The target is a LOB domain-containing protein.

Target sequence: MIYGRCAACKSQRRRCPSDCIFSPYFPANDPQRFAYVHKIYGGSNVGKMLQQLPEYVRDQAVNTLYLEAQCRIQDPVYGCVGIVSKLYQQIHDAEVELAKIQTQIACLQNQQFEVESNFNVLSTIEAESNLNFLQSQSNSMEQFQWPNHVPNLFN

Starting minibinder sequence: MKKMTYEEFKDRFYEILDNAKTVEELFRGYGEIVTRVIQSNDKETIEKINDFFEMFMMVAIKLAEEEKQ

The predicted pose of the binder on its target:
Amino acid sequence: MIYGRCAACKSQRRRCPSDCIFSPYFPANDPQRFAYVHKIYGGSNVGKMLQQLPEYVRDQAVNTLYLEAQCRIQDPVYGCVGIVSKLYQQIHDAEVELAKIQTQIACLQNQQFEVESNFNVLSTIEAESNLNFLQSQSNSMEQFQWPNHVPNLFN
Amino acid sequence: MKKMTYEEFKDRFYEILDNAKTVEELFRGYGEIVTRVIQSNDKETIEKINDFFEMFMMVAIKLAEEEKQ
């Protein structure tokens, strides 16, 4: 139950009848919705378009007009395609930065691996002295030589 | 980047719509061809491809709903 006029009738300073063609699609609590569409297309044109459309598609038609109007206000030269292209470029730039960070993480992990390897050598010396008494750490995995496939750890 | 004509854009656009299975695939394809058209600086073509934005958005919304399930 809505008191007062819809956003379209308020903007145009008109009485809002009970069968207003704008009222379902331009609620009073979102005045920018009509303001943008009105600025780009004009209220008369929107009204004519709605009257030509079956009711079940009108909501989607207005949503589309609103999005298109927002795009043209934000990017007057290129409209929606300009917004898409800008977003595409932003994603590309973010992916480049992500790749740089992933490389830094891999470098740090390699440094951590080398520290752990040196520590494991010391632990292996200690474990070998204990291995003669206890065989509780039995399940060693097989190792062998890869000519150039060093601990790049690609599991 | 290689220039793209309006007819090439149309062919690529419908191919992208037919093959994209996620919003990401759809956007990457659409964003690439839109960017190529903008870089060509052909004002007539840029204005004509704006008409495809509605279809792109409707397919994107459909794919987004499918990805929730």

None of these binders was made or tested, so every structure and binding effect described here is a prediction.

## T35E + I38K + E47R

What happens when three binder positions change charge at once? In the starting design, T35 hydrogen-bonds to target S85, I38 rests against target Y78 and V81, and E47 forms a salt bridge with target R72.

Predicted affinity increases, and this mutant becomes the working design. E35 and K38 both hydrogen-bond to target S85, and E35 also lies against target Y88. R47 gives up the salt bridge and only grazes target P76 and V77. This comparison alone cannot say which mutation helps.

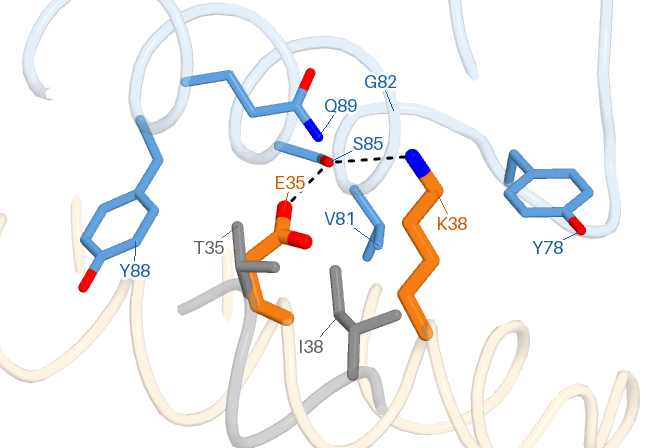
I38K + T35E near target Y78, V81, S85 and Y88, with old side chains in gray, new ones in orange and target residues in blue. Only one of the repeated predictions is pictured each time, with dashes for its possible hydrogen bonds; the discussion ignores those that don't recur across predictions.

## K38I

Binder K38 touches target S85 and hydrogen-bonds to it. What if it returns to isoleucine?

The mutant is predicted to bind far better and takes over as the working design. I38 again meets target Y78 and V81, which suggests that covering this nonpolar patch is worth more than the lysine's hydrogen bond.

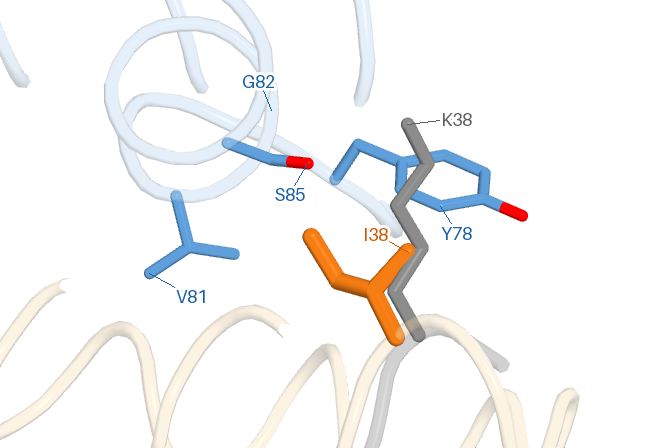
K38I beside target Y78, V81, G82 and S85.

## V59R

Binder V59, on helix 3, has no consistent contact with the target. Does an arginine there matter?

Predicted affinity decreases, so the working design keeps valine. R59 finds no lasting partner either, and the contacts do not explain the loss.

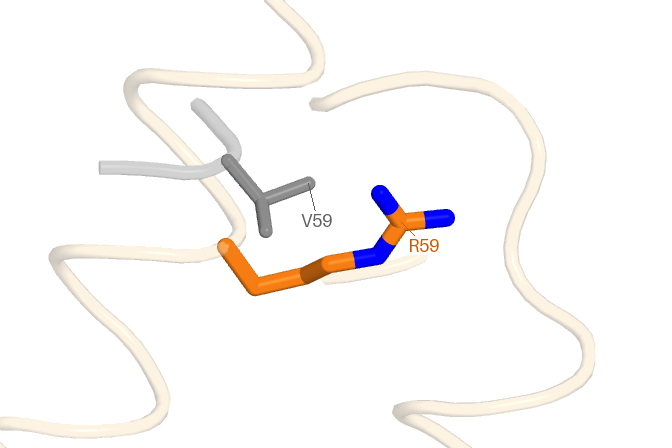
V59R, with no target residue near enough to be drawn.

## E32W + K43Y + F53W

How do three large aromatic side chains fare? They replace binder E32, which touches target Y88, K43, which touches target V77, and F53, which sits against target E68, C80 and V84.

Predicted affinity decreases sharply, and the mutant is dropped. The new rings keep those partners and W53 adds target L67, but target V77 loses its contact with binder I46 and its backbone hydrogen bond with binder N50. The extra bulk may disturb the fit along this target loop.

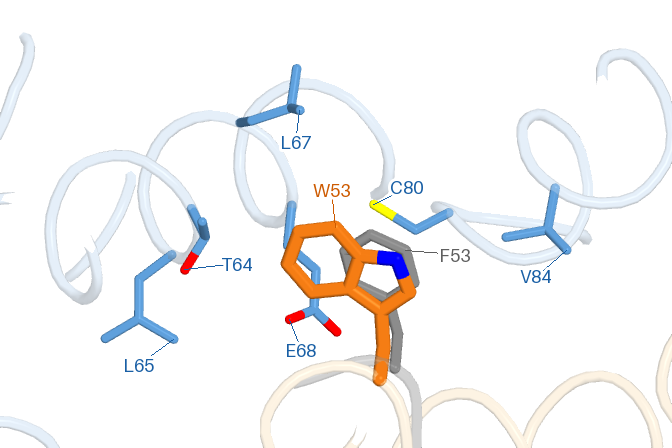
F53W among target L67, E68, C80 and V84.

## E54P

Binder E54 leans on target L65, close to the like charge of target E68. What does proline do at this spot in helix 3?

Predicted affinity is about the same, and the working design stands. P54 contacts target Y41, M49 and L65. Relief from charge repulsion may be offset by the strain proline tends to put on a helix.

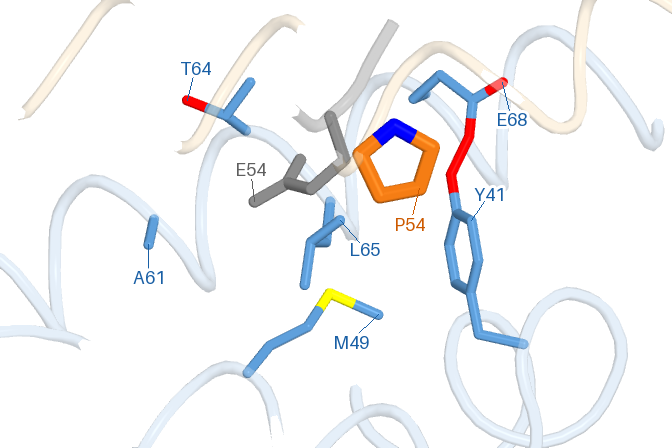
E54P with target Y41, M49, L65 and E68.

## R47E

Binder R47 now lies against target V77. What if it reverts to the starting glutamate?

This mutant is predicted to bind worse, so arginine stays. E47 only brushes target P76 and V77, and its earlier salt bridge with target R72 does not return. Arginine's longer side chain probably reaches the loop more easily.

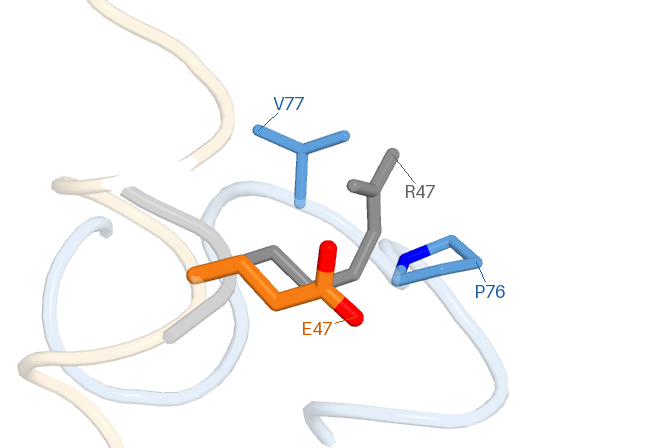
R47E next to target P76 and V77.

## Y30H + R47V + N50Y

Binder Y30 touches target V84, and R47 touches target V77. Binder N50 rests on target V81 and hydrogen-bonds to the backbone of target V77, Y78 and C80. What comes of replacing all three?

Predicted affinity decreases steeply, and the working design is retained. The mutant cannot be placed reliably on the target, so its contacts are unknown. Losing the asparagine's hydrogen bonds is one plausible cause, though the other mutations may contribute.

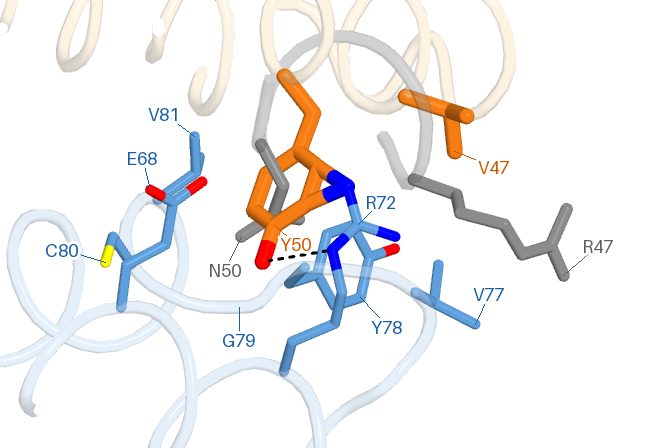
N50Y + R47V near target R72, V77, Y78 and C80.

## I46W + N50D + I61H

What about aspartate, close to asparagine in shape, together with two new rings on helix 3? Binder N50 bonds to the target's backbone, I46 sits against target V77 and Y78, and I61 meets target Q60.

The mutant is predicted to bind far worse and is set aside. Its position on the target is too uncertain to read contacts from. Aspartate's side chain cannot donate hydrogen bonds as asparagine's does, which may matter, but its effect is not isolated.

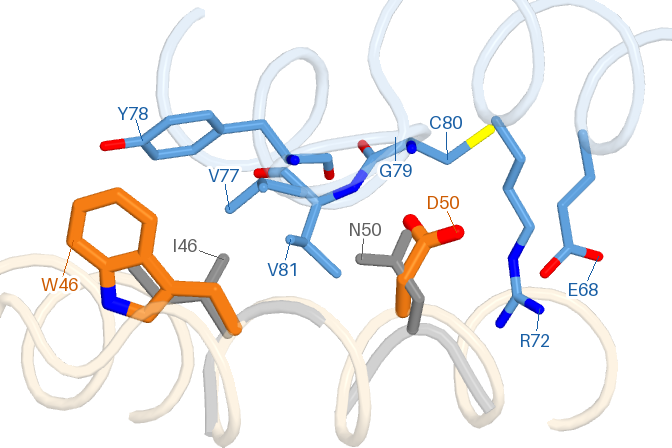
N50D + I46W, overlaid on the working design's pose, near target V77, Y78, C80 and V81.

## E54P + V59R + K62I

How do two earlier mutations behave alongside K62I? Binder E54 touches target L65 near the negative target E68, while V59 and K62 have no regular partner on the target.

Predicted affinity increases, and all three enter the working design. P54 nestles against target Y41, L65 and E68, I62 skims target L53 and P54, and R59 still makes no consistent contact. Binder N50 also gains target R72, and binder M58 gains target L65.

Alone, E54P is neutral and V59R unfavorable, so the gain probably comes from K62I or from the mutations acting together.

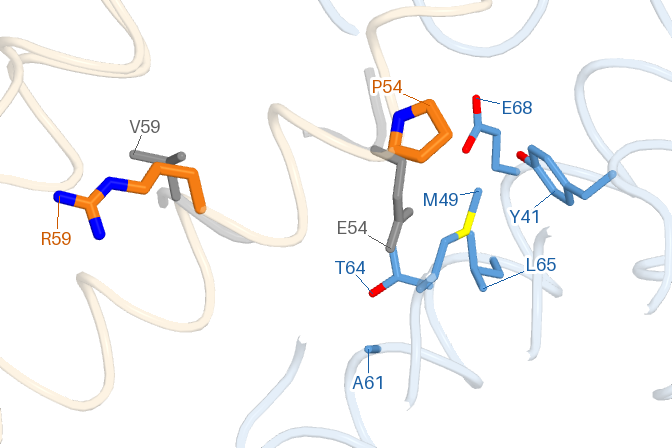
E54P + V59R, shown with target Y41, M49, L65 and E68.

## F27K + E35K + M58F

Binder F27 covers target L87, Y88 and I91, E35 bonds to target S85 and touches target Y88, and M58 meets target M49, L53 and L65. What do two lysines and a phenylalanine change?

Predicted affinity hardly moves, and the mutations are not kept. K27 loses steady contact, K35 keeps target Y88 and moves its hydrogen bond to target Q89, and F58 adds target A61. Gains and losses may cancel, or F27 may matter less than its contacts suggest.

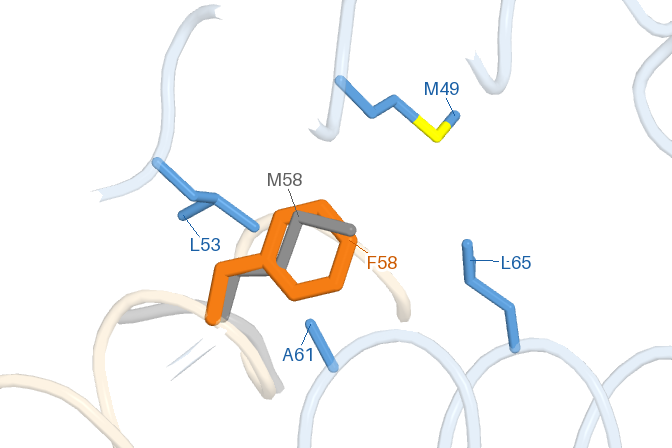
M58F among target M49, L53, A61 and L65.

## R28L + I49R + E65Q

What if two charges are removed and another is added elsewhere? Binder R28 forms a salt bridge with target E95, I49 touches target V81, and E65 lies against target Y56.

A large decrease in predicted affinity rules this mutant out. L28 trades the salt bridge for contact with target Y88 and I91, R49 has no stable partner, and Q65 stays on target Y56. Binder N50 also loses its bond to target C80. Any of these lost interactions could contribute.

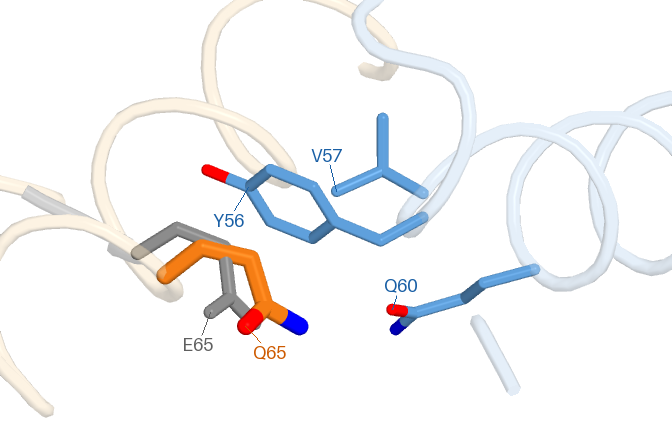
E65Q beside target Y56, V57 and Q60.

## Y30R + R47Y + N50D

How does N50D fare in different company? Binder Y30 and R47 touch target V84 and V77 respectively, while N50 contacts target R72 and V81 as well as bonding to the backbone.

The mutant is predicted to bind much worse and is discarded. R30 scarcely reaches target V84, and Y47 makes a backbone hydrogen bond with target R72. D50 bonds to the backbone of target C80 and V81, but not V77 or Y78. Binder F27 also loses its contacts, hinting that the whole binder shifts.

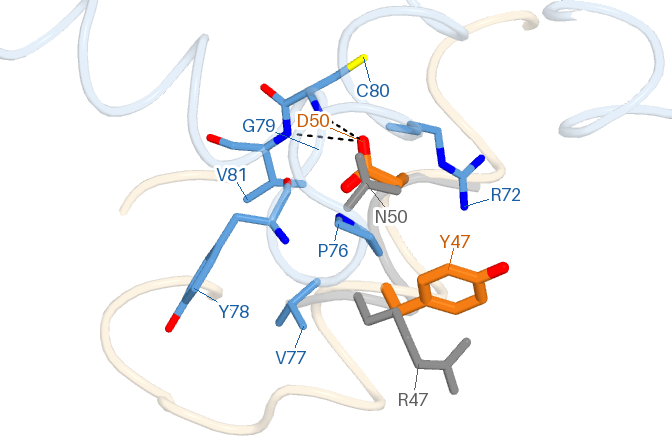
N50D + R47Y near target R72, V77, C80 and V81.

## I46R

Binder I46 sits against target V77 and Y78. How does arginine compare?

Predicted affinity decreases, and isoleucine stays. R46 keeps both partners and adds a hydrogen bond to target Y78. However, binder V34 loses target V84, binder R47 loses target V77, and binder N50 loses its bond to target C80. The longer, charged side chain seems to cost its neighbors more than it gains.

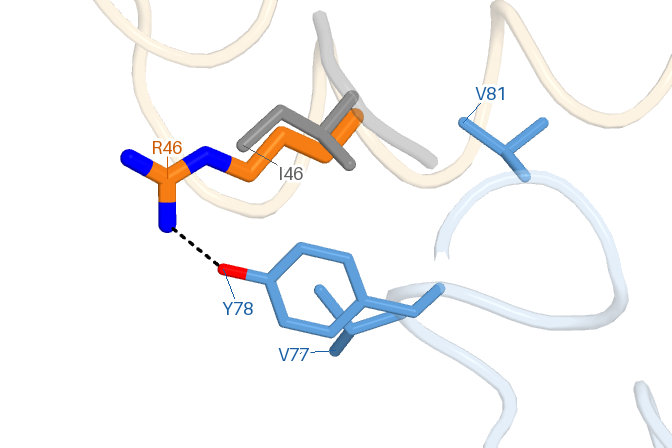
I46R with target V77, Y78 and V81.

## Y30H + I38W + P54V

Binder Y30 touches target V84, I38 now only grazes target V81, G82 and S85, and P54 meets target Y41, L65 and E68. What follows from reshaping all three?

Predicted affinity decreases greatly, leaving the working design in place. H30 bonds to target Y88, W38 spreads over target Y78, V81, G82 and S85, and V54 touches target M49. Binder F27 again loses its partners, so helix 2 may be displaced, though no single mutation can be blamed.

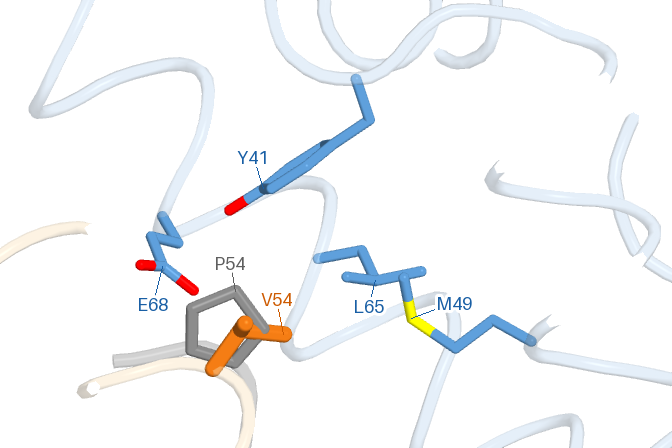
P54V near target Y41, M49, L65 and E68.

## G31I + F53V + I61W

What happens when bulk is redistributed? Binder G31 has only slight contact with target V84 and Y88, F53 lies against target E68, C80 and V84, and I61 meets target V57, Q60 and A61.

This mutant is predicted to bind worse and is not adopted. I31 presses against target V84 and Y88, V53 no longer reaches target V84, and W61 swaps target A61 for a hydrogen bond to target T64. The added contacts may fail to repay the missing phenyl ring, or may crowd the interface.

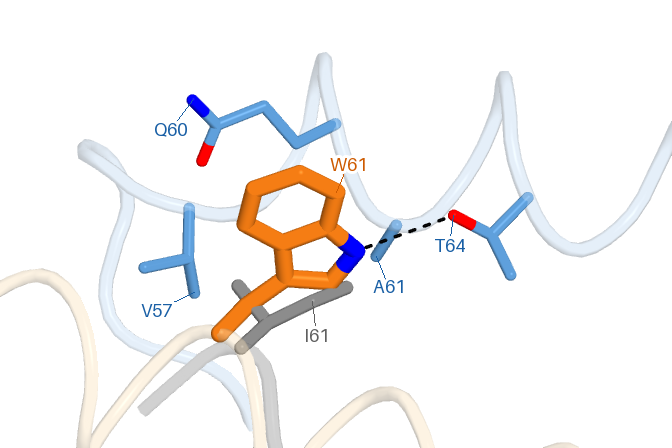
I61W beside target V57, Q60, A61 and T64.

## E35R + P54Y + I62V

What if three previously mutated positions change again? Binder E35 engages target S85 and Y88, P54 touches target Y41, L65 and E68, and I62 brushes target L53 and P54.

The mutant is predicted to bind about as well, so the working design stays. R35 keeps target Y88 and bonds to target Q89, Y54 rests on target M49, and V62 remains at the fringe. These positions appear to allow some variety.

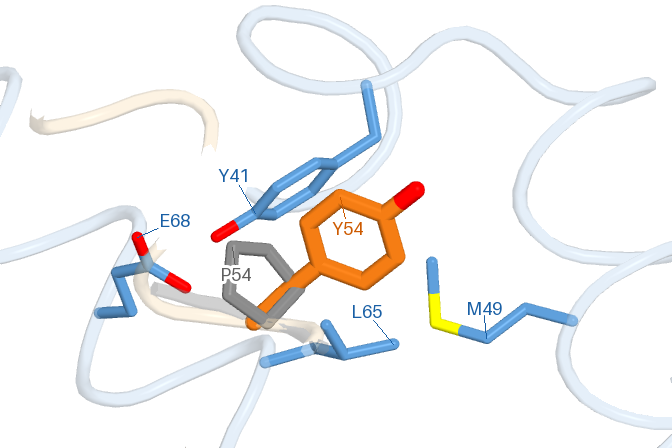
P54Y with target Y41, M49, L65 and E68.

## Y30W + N50Y + M58W

Binder Y30 touches target V84, N50 bonds to the backbone of target V77, Y78 and C80, and M58 meets target M49, L53 and L65. What do larger, aromatic residues do here?

Predicted affinity decreases by a wide margin, and the mutant is rejected. No dependable binding arrangement emerges, so contacts cannot explain the result, although it matches the other mutants that replace N50.

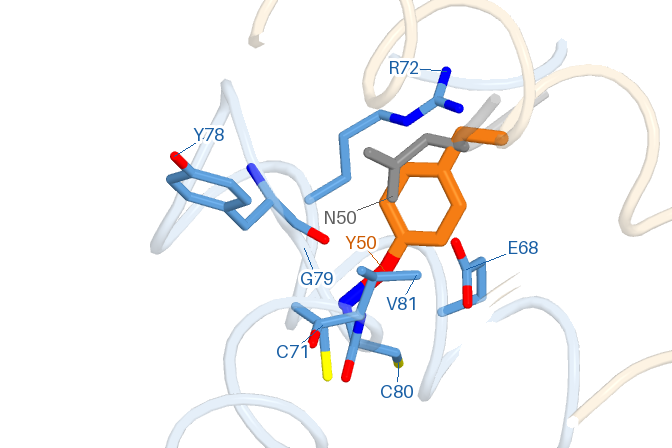
N50Y near target R72, Y78, C80 and V81.

## What the predictions favor

The best design carries T35E + E47R + E54P + V59R + K62I. It is predicted to bind far better than the start, and its interface is modelled with confidence.

Final sequence: MKKMTYEEFKDRFYEILDNAKTVEELFRGYGEIVERVIQSNDKETIRKINDFFPMFMMRAIILAEEEKQ

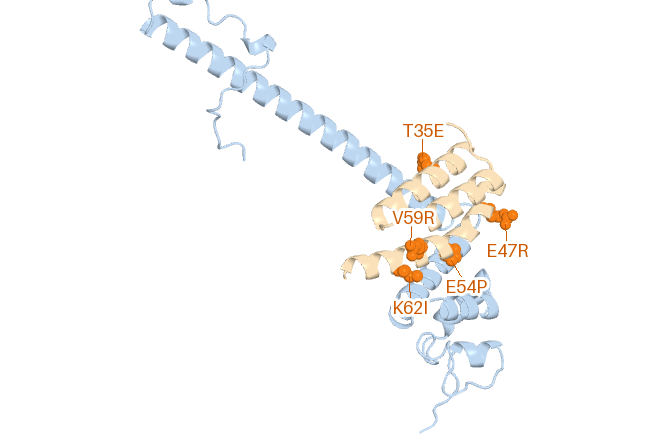
The final complex, with the target in pale blue, the binder in pale orange and side chains that differ from the start as orange spheres.

The predictions favor a binder that fits closely along target V77 through V81. Asparagine at binder position 50 supplies hydrogen bonds to that backbone, supported by nonpolar I46 and I49. Single mutations favor isoleucine over a positive residue at binder positions 38 and 46, and arginine over glutamate at 47.

Around this center, the favored binder surface is largely nonpolar. Aromatic Y30 and F53 join V34 on target V84, while M58 and I61 cover target M49, L53, V57 and A61. Binder R28 adds a salt bridge to target E95. There appears to be more freedom at binder position 35, where long side chains of either charge find a hydrogen bond, and at 27 and 54.

The predictions argue against replacing binder N50 or Y30, resizing F53, or putting a charge at I49, though each of these is seen only alongside other mutations. They also caution against adding bulk or a hydrogen bond at the expense of the existing fit against the target loop.